# Designing an antibody against a Tsukamurella lipoprotein

The target is an LppP/LprE family lipoprotein from Tsukamurella, possibly a single domain of it.

Target sequence: MGGSVDCTLNWVALGIHGTVSSPRQVLLFDHRKFAGTPTKKANAYTSVVGSSGPGQITVRFKWLAPSDPNAAPSGRADVRFQLMPQSPPRPLDPIPAPVAD

Starting antibody Fv, numbered sequentially along each chain: VH: EVQLLESGGGLEQPGGSLRLSCVVSGFTISSNYMNWVRQAPGKGLEWVAIINYSPDDKYHADSVKGRFTISRDDSKNTLFLQMNNLRAEDTAVYYCTTVEVSRDAELTKFWGQGTLVTVSS VL: DIVMTQSPLSLPVSPGEPASISCRSTQSAQIGDLNLADWYLQKPGQSPQLLIYLASDRASGVPDRFSGSGSGTYFTLKISRVEAEDFGVYYCVQPNENRSTFGQGTKLEIK

This is the structural model for those sequences.
Amino acid sequence: MGGSVDCTLNWVALGIHGTVSSPRQVLLFDHRKFAGTPTKKANAYTSVVGSSGPGQITVRFKWLAPSDPNAAPSGRADVRFQLMPQSPPRPLDPIPAPVAD
Amino acid sequence: EVQLLESGGGLEQPGGSLRLSCVVSGFTISSNYMNWVRQAPGKGLEWVAIINYSPDDKYHADSVKGRFTISRDDSKNTLFLQMNNLRAEDTAVYYCTTVEVSRDAELTKFWGQGTLVTVSS
Amino acid sequence: DIVMTQSPLSLPVSPGEPASISCRSTQSAQIGDLNLADWYLQKPGQSPQLLIYLASDRASGVPDRFSGSGSGTYFTLKISRVEAEDFGVYYCVQPNENRSTFGQGTKLEIK
Repeated sequence: MGGSVDCTLNWVALGIHGTVSSPRQVLLFDHRKFAGTPTKKANAYTSVVGSSGPGQITVRFKWLAPSDPNAAPSGRADVRFQLMPQSPPRPLDPIPAPVAD
Repeated sequence: EVQLLESGGGLEQPGGSLRLSCVVSGFTISSNYMNWVRQAPGKGLEWVAIINYSPDDKYHADSVKGRFTISRDDSKNTLFLQMNNLRAEDTAVYYCTTVEVSRDAELTKFWGQGTLVTVSS
Repeated sequence: DIVMTQSPLSLPVSPGEPASISCRSTQSAQIGDLNLADWYLQKPGQSPQLLIYLASDRASGVPDRFSGSGSGTYFTLKISRVEAEDFGVYYCVQPNENRSTFGQGTKLEIK
């Protein structure tokens, strides 16, 4: 669990089975109020890698390209999420198609 | 395509009640804030109420507090506004509205076409 | 309570000319480093449409002749070259966690 540098956009990471290829989900919070998830579906290899400013966190997505072994996904993208008024946190970078809903 | 369709407006007497509905199609409202905004004839826009996807987390404008109640039924993808103890100043077109952020980080604000409420003796 | 005050309330302009509308709030509102100010256009007989959010970001499909700026309690919407479809009433709005506050509106009308 962690939060943005100003502690306003907070997160808890959840794994279903605890293997590297198991589905993961990040729960997002506006302070302590649940504010949604980065994507509707859970994705393997998802993690939070930092905060680049107030109300922002960076979520790292990874995915298997064709022929990748489960332990070595070659797809990777970092997407920043910004706390918003009256909406779930907004992605500031495009969510890659392989991990999008 | 996303559509928000308000209904339930009409003519009512002061002190009466109406219930507005906003049926949403094209996306699921279960993770969205939903709003009512009204516009009296020839006047500007006025925010009326907001509800979070935690449905007990809702707020109303002072002008309607205690008389109007926003609510939602996510299983029917529908937003409601219960309007009690109506007054002439409640005469307006009532819009439902919400925000969606796409996977391309684009923000879109959706508005219904509105439903007219007229309160007159 | 927050009050949003627009200026001018009526703005006659000829097509092809620039237009500028200002909005002042009695209280600044921010989320992180971002300023909470939105701009809408309501054309005659239509529902409002979002033009600008977070003071300066254009909504999807909004032409680049529209630009927003400002911070704190003072915000500006500019149209670099007014076109026929731009006439209508413009509203500034300050959203926060539990309400939205609208300005009075500015009617952009043909001179």

Every structure and binding outcome here is a computed prediction, not a measurement.

## 1. Light-chain Asn98

Is binding likely to be reinforced by arginine in place of light-chain Asn98, a CDR-L3 residue with no steady target contact?

Prediction: Yes, likely reinforced. This candidate becomes the current lead. Arg98 finds no steady partner either, and although light-chain Pro95 now meets target Gln86, the contacts do not clearly explain the gain.

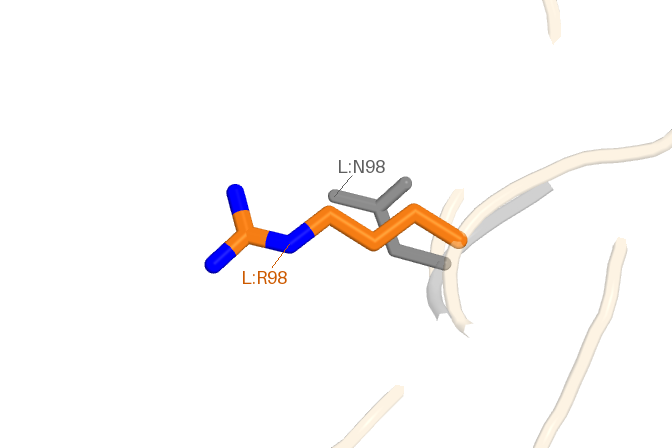
Arginine in place of light-chain Asn98, with no target residue near enough to draw; close-ups show old side chains gray, new ones orange and target residues blue. Each close-up shows one of several predicted models, with close polar atoms joined by dashes; some don't hold up in repeat predictions, and the text doesn't count them.

## 2. Light-chain Gly32, Tyr53 and Arg99

Light-chain Gly32 grazes the target, framework Tyr53 hydrogen-bonds to target Arg90, and Arg99 makes a backbone hydrogen bond to target Gln86. What is the effect of alanine, arginine and histidine in their respective places?

Prediction: Negative, so the current lead stays. Ala32 meets target Gln82 and His99 keeps the backbone bond, but the pose shifts and heavy-chain Arg103 loses its bond to target Ile95. Repulsion between the new Arg53 and target Arg90 may contribute.

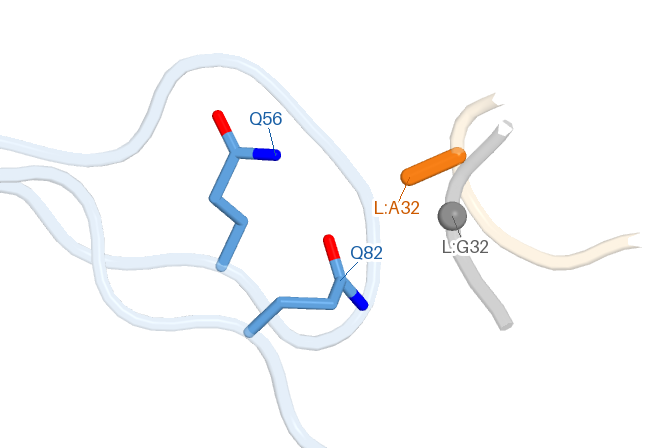
Alanine in place of light-chain Gly32 near target Gln56 and Gln82, with the old binder overlaid on the new pose.

## 3. Heavy-chain Asp57, light-chain Gly32 and Asp33

Heavy-chain Asp57 forms a salt bridge with target Lys33, while light-chain Gly32 brushes target Pro54 and Asp33 rests against it. Are glutamate, isoleucine and valine in their respective places favourable?

Prediction: No, strongly unfavourable, and all are discarded. The candidate cannot be placed reliably on the target, so contacts cannot identify the cause.

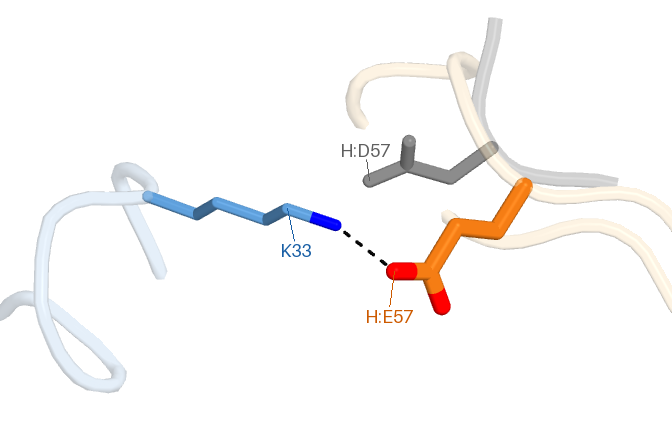
Glutamate in place of heavy-chain Asp57, beside target Lys33.

## 4. Heavy-chain Arg103

In CDR-H3, Arg103 touches target Ala100 and hydrogen-bonds to target Ile95, backbone to backbone. How does aspartate in its place look?

Prediction: Poor; binding deteriorates and the current lead stands. The backbone bond disappears, and the new carboxylate lies near target Asp101, which probably repels it.

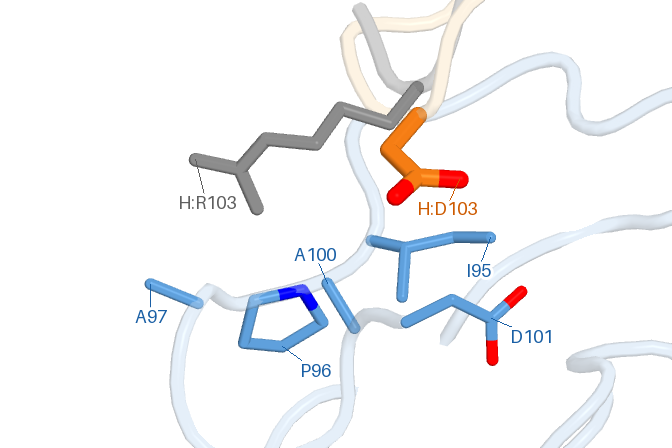
Aspartate in place of heavy-chain Arg103, near target Ile95, Ala100 and Asp101.

## 5. Heavy-chain Ser31 and Leu107, light-chain Glu97

Heavy-chain Ser31 and Leu107 and light-chain Glu97 only skim target Pro88, Met84 and Pro85, respectively. Are arginine, phenylalanine and glycine in their places harmful or helpful?

Prediction: Neither; roughly neutral, and none is kept. Arg31 remains peripheral, Phe107 lies against target Arg90, and the Gly97 backbone bonds to target Gln86. Losses elsewhere, including light-chain Ile31's contacts with target Leu83 and Met84, may offset these gains.

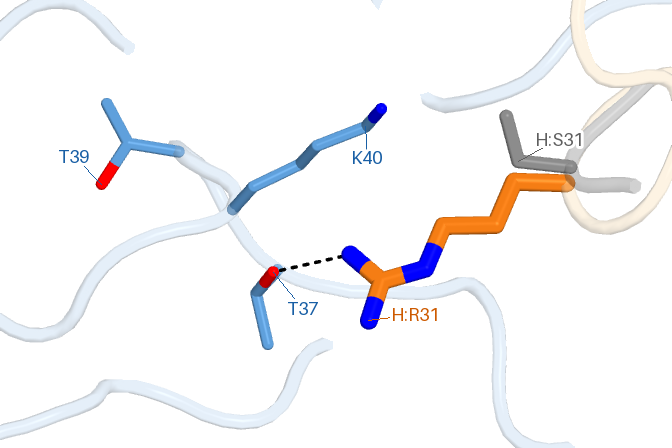
Arginine in place of heavy-chain Ser31, near target Thr37, Thr39 and Lys40.

## 6. Light-chain Asp33 and Asp57

Light-chain Asp33 touches target Pro54, and light-chain Asp57 pairs with target Arg90. Is binding likely to be reinforced by tyrosine and threonine in their respective places?

Prediction: No, likely left as is, along with the current lead. Tyr33 still touches Pro54, while Thr57 gives up the salt bridge. That bridge may be worth little, unless the tyrosine compensates.

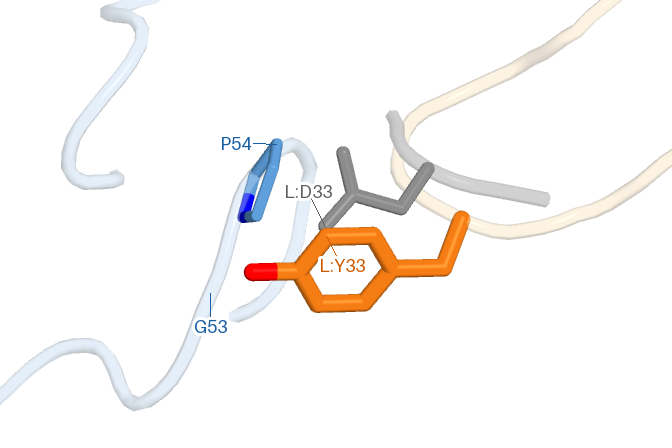
Tyrosine in place of light-chain Asp33, beside target Gly53 and Pro54.

## 7. Light-chain Glu97

What is the effect of phenylalanine in place of light-chain Glu97, which only brushes target Pro85?

Prediction: Neutral, and it is not retained. Like glycine earlier, Phe97 bonds to target Gln86 through its backbone, while light-chain Ile31 and Tyr53 lose contacts. Such different residues behaving alike suggests that this side chain matters little.

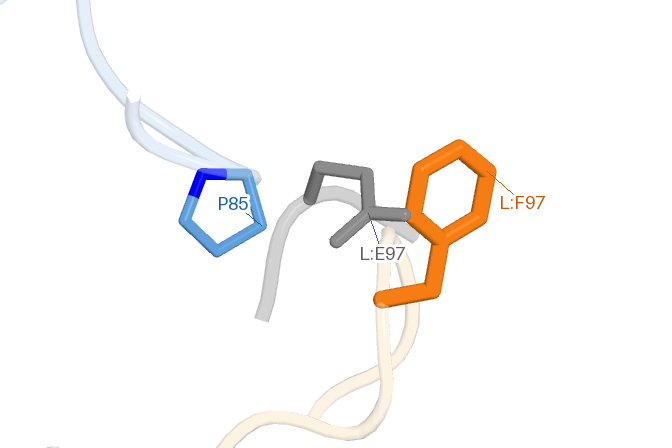
Phenylalanine in place of light-chain Glu97 near target Pro85, with the old binder overlaid on the new pose.

## 8. Heavy-chain Tyr53

In CDR-H2, Tyr53 lies against target Phe34, Ala35 and Pro88, and hydrogen-bonds to the backbone of Phe34 and Ala35. Is leucine in its place favourable?

Prediction: Yes, favourable, and it joins the current lead. Leu53 gives up the hydrogen bonds but stays against Phe34 and Ala35. A smaller nonpolar side chain may fit this hydrophobic patch more comfortably.

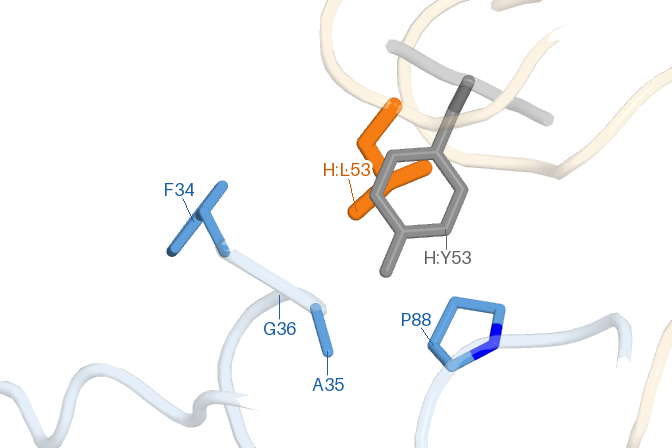
Leucine in place of heavy-chain Tyr53, near target Phe34, Ala35 and Pro88.

## 9. Heavy-chain Ile50

How does tyrosine look in place of heavy-chain Ile50, which sits against target Gln86?

Prediction: Poor; binding deteriorates, so isoleucine stays. Tyr50 still meets Gln86, but other contacts disappear, including that of heavy-chain Val99 with target Ser87. The larger ring probably crowds this site.

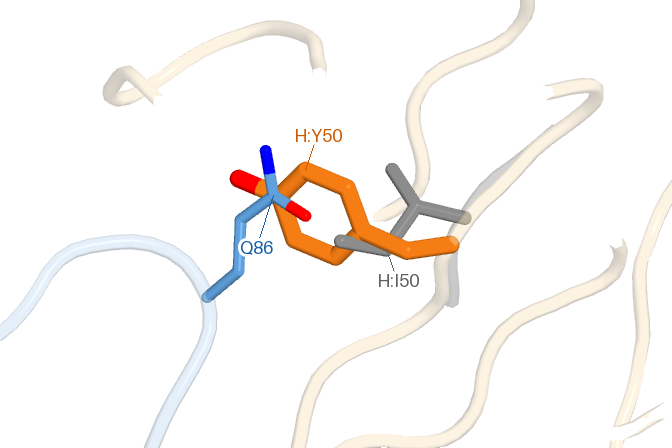
Tyrosine in place of heavy-chain Ile50, beside target Gln86.

## 10. Heavy-chain Leu53

Is arginine in place of heavy-chain Leu53, which covers target Phe34 and Ala35, harmful or helpful?

Prediction: Harmful, and leucine remains. Arg53 keeps Ala35 and bonds to the backbone of target Ser87, but leaves Phe34. As with tyrosine, hydrogen bonding seems less valuable here than a snug nonpolar fit.

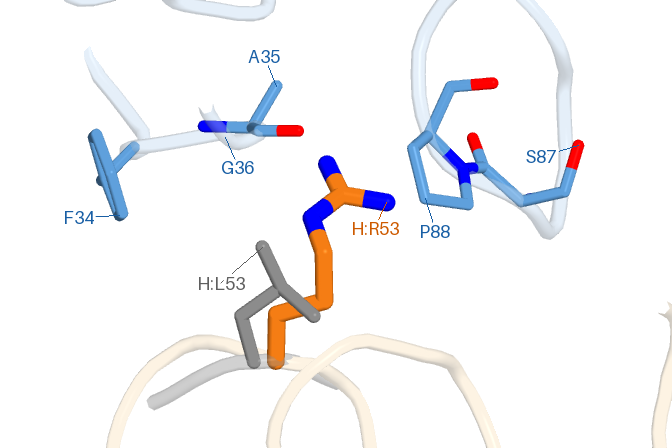
Arginine in place of heavy-chain Leu53, near target Phe34, Ala35 and Ser87.

## 11. Heavy-chain Asp57 and light-chain Leu36

Heavy-chain Asp57 pairs with target Lys33, and light-chain Leu36 rests on target Pro85. Is binding likely to be reinforced by asparagine and tyrosine in their respective places?

Prediction: No, likely undermined severely, and both are dropped. Uncharged Asn57 loses the salt bridge. Tyr36 keeps Pro85 and bonds to target Leu83's backbone, but light-chain Ile31 loses target Leu83 and Met84. Lost charge, added bulk or both could be responsible.

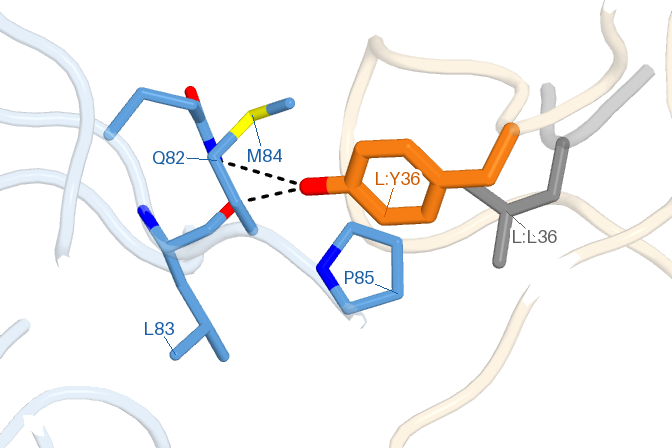
Tyrosine in place of light-chain Leu36, near target Leu83, Met84 and Pro85.

## 12. Heavy-chain Ala105 and light-chain Asn96

Heavy-chain Ala105 skims target Arg90, Pro91 and Leu92, while light-chain Asn96 makes a backbone bond to target Gln86. What is the effect of glycine and glutamine in their respective places?

Prediction: Positive, and both enter the current lead. Gln96 has no steady contact, but the Gly105 backbone bonds to Arg90, and heavy-chain Leu53 reaches target Pro88. Glycine may let CDR-H3 settle closer, though neither mutation is tested alone.

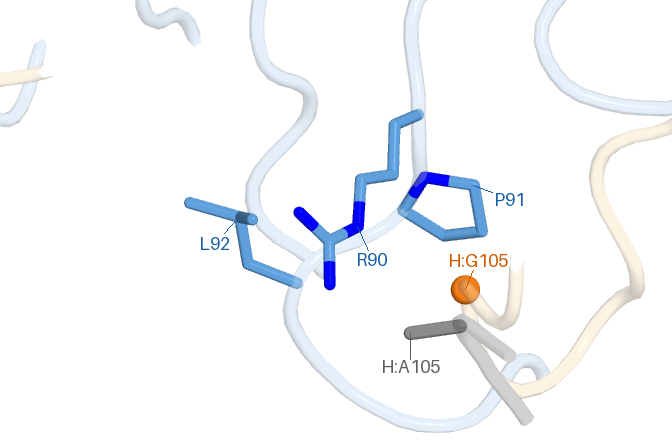
Glycine in place of heavy-chain Ala105, near target Arg90, Pro91 and Leu92.

## 13. Heavy-chain Asn32, light-chain Pro95 and Glu97

Heavy-chain Asn32 grazes target Pro88, light-chain Pro95 touches target Pro85 and Gln86, and light-chain Glu97 has no steady partner. Are serine, lysine and threonine in their respective places favourable?

Prediction: Yes, favourable, and all are carried forward. Ser32 makes no steady contact, Lys95 lies against Gln86, and the Thr97 backbone bonds to it. Light-chain Leu34 and Leu36 gain target Met84 as some heavy-chain contacts lapse. The light chain may be seated better, but no single mutation can be credited.

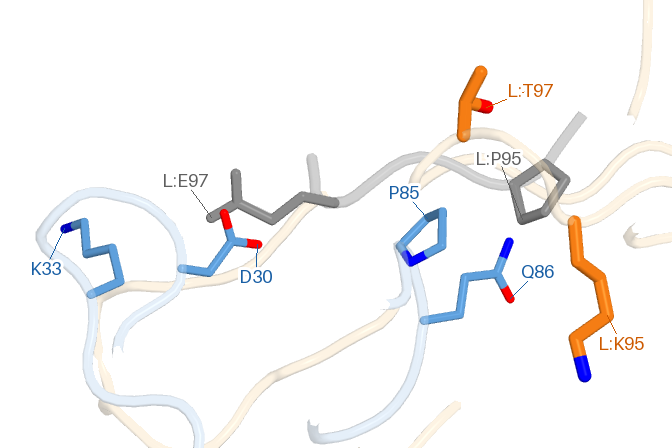
Lysine and threonine in place of light-chain Pro95 and Glu97, near target Asp30, Lys33, Pro85 and Gln86.

## 14. Heavy-chain Leu53 and light-chain Arg98

Heavy-chain Leu53 covers target Phe34 and Ala35, and light-chain Arg98 now forms a salt bridge with target Asp30. How do valine and asparagine in their respective places look?

Prediction: Very poor; binding deteriorates sharply and the current lead holds. Val53 keeps the same partners, whereas Asn98 only brushes target Gln86. The lost bridge is the likelier cause, although valine's shorter reach could contribute.

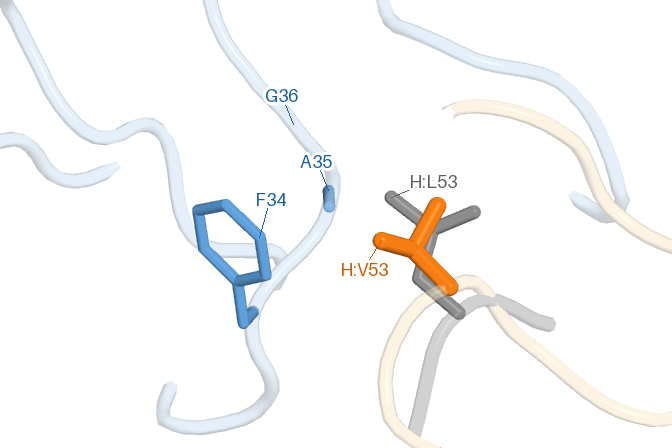
Valine in place of heavy-chain Leu53, near target Phe34, Ala35 and Gly36.

## 15. Heavy-chain Ser102 and Leu107, light-chain Ser100

Heavy-chain Ser102 and Leu107 graze target Pro91 and Arg90, respectively, and light-chain Ser100 hydrogen-bonds to target Gln86. Are isoleucine, tryptophan and valine in their respective places harmful or helpful?

Prediction: Very harmful, and none is kept. Ile102 has no steady contact, and Val100 touches Gln86 without a hydrogen bond. Trp107 lies against Arg90 and Pro91, but heavy-chain Arg103 loses target Ile95, Ala97 and Ala100. Both a displaced CDR-H3 and the missing Gln86 bond are plausible causes.

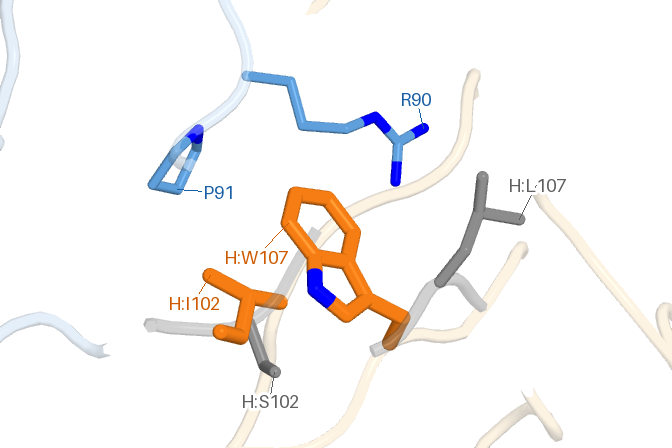
Tryptophan and isoleucine in place of heavy-chain Leu107 and Ser102, near target Arg90 and Pro91.

## What the predictions favor

Candidate 13 is the overall best, with a confidently modelled interface and far better predicted binding than the start. It carries heavy-chain Ser32, Leu53 and Gly105, and light-chain Lys95, Gln96, Thr97 and Arg98.

Final sequence: VH: EVQLLESGGGLEQPGGSLRLSCVVSGFTISSSYMNWVRQAPGKGLEWVAIINLSPDDKYHADSVKGRFTISRDDSKNTLFLQMNNLRAEDTAVYYCTTVEVSRDGELTKFWGQGTLVTVSS VL: DIVMTQSPLSLPVSPGEPASISCRSTQSAQIGDLNLADWYLQKPGQSPQLLIYLASDRASGVPDRFSGSGSGTYFTLKISRVEAEDFGVYYCVQKQTRRSTFGQGTKLEIK

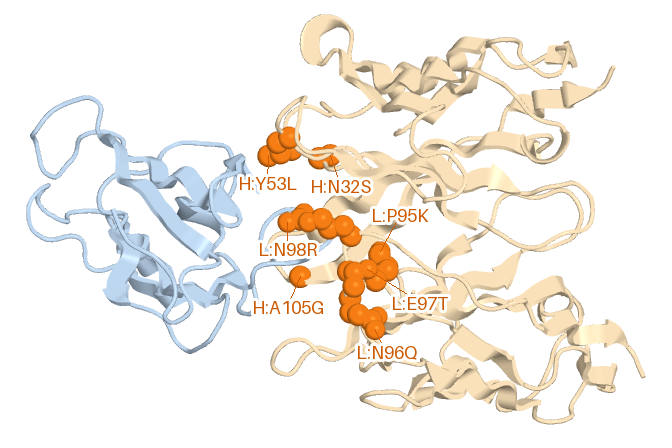
The final complex, with the target pale blue, the binder pale orange and side chains that differ from the start as orange spheres.

The modelled interface centres on the target loop around Gln86. That glutamine takes hydrogen bonds from light-chain Ser100 and the Thr97 backbone, with light-chain Lys95 and heavy-chain Tyr33 and Ile50 around it. The predictions favor aliphatic side chains at light-chain 31, 34 and 36, over target Met84 and Pro85, and leucine at heavy-chain 53, over target Phe34 and Ala35.

They also favor complementary charges: acidic heavy-chain 56 and 57 near target Lys33, and light-chain Arg98 opposite target Asp30. In CDR-H3, they favor keeping the backbone bonds from Gly105 to target Arg90 and from Arg103 to target Ile95.

Avoid tyrosine at heavy-chain 50, arginine at heavy-chain 53 and aspartate at heavy-chain 103, each predicted to weaken binding by itself. Evidence from combined mutations also cautions against positive charge facing target Arg90, extra bulk at light-chain 36, and losing the polar contacts to target Asp30, Lys33 or Gln86.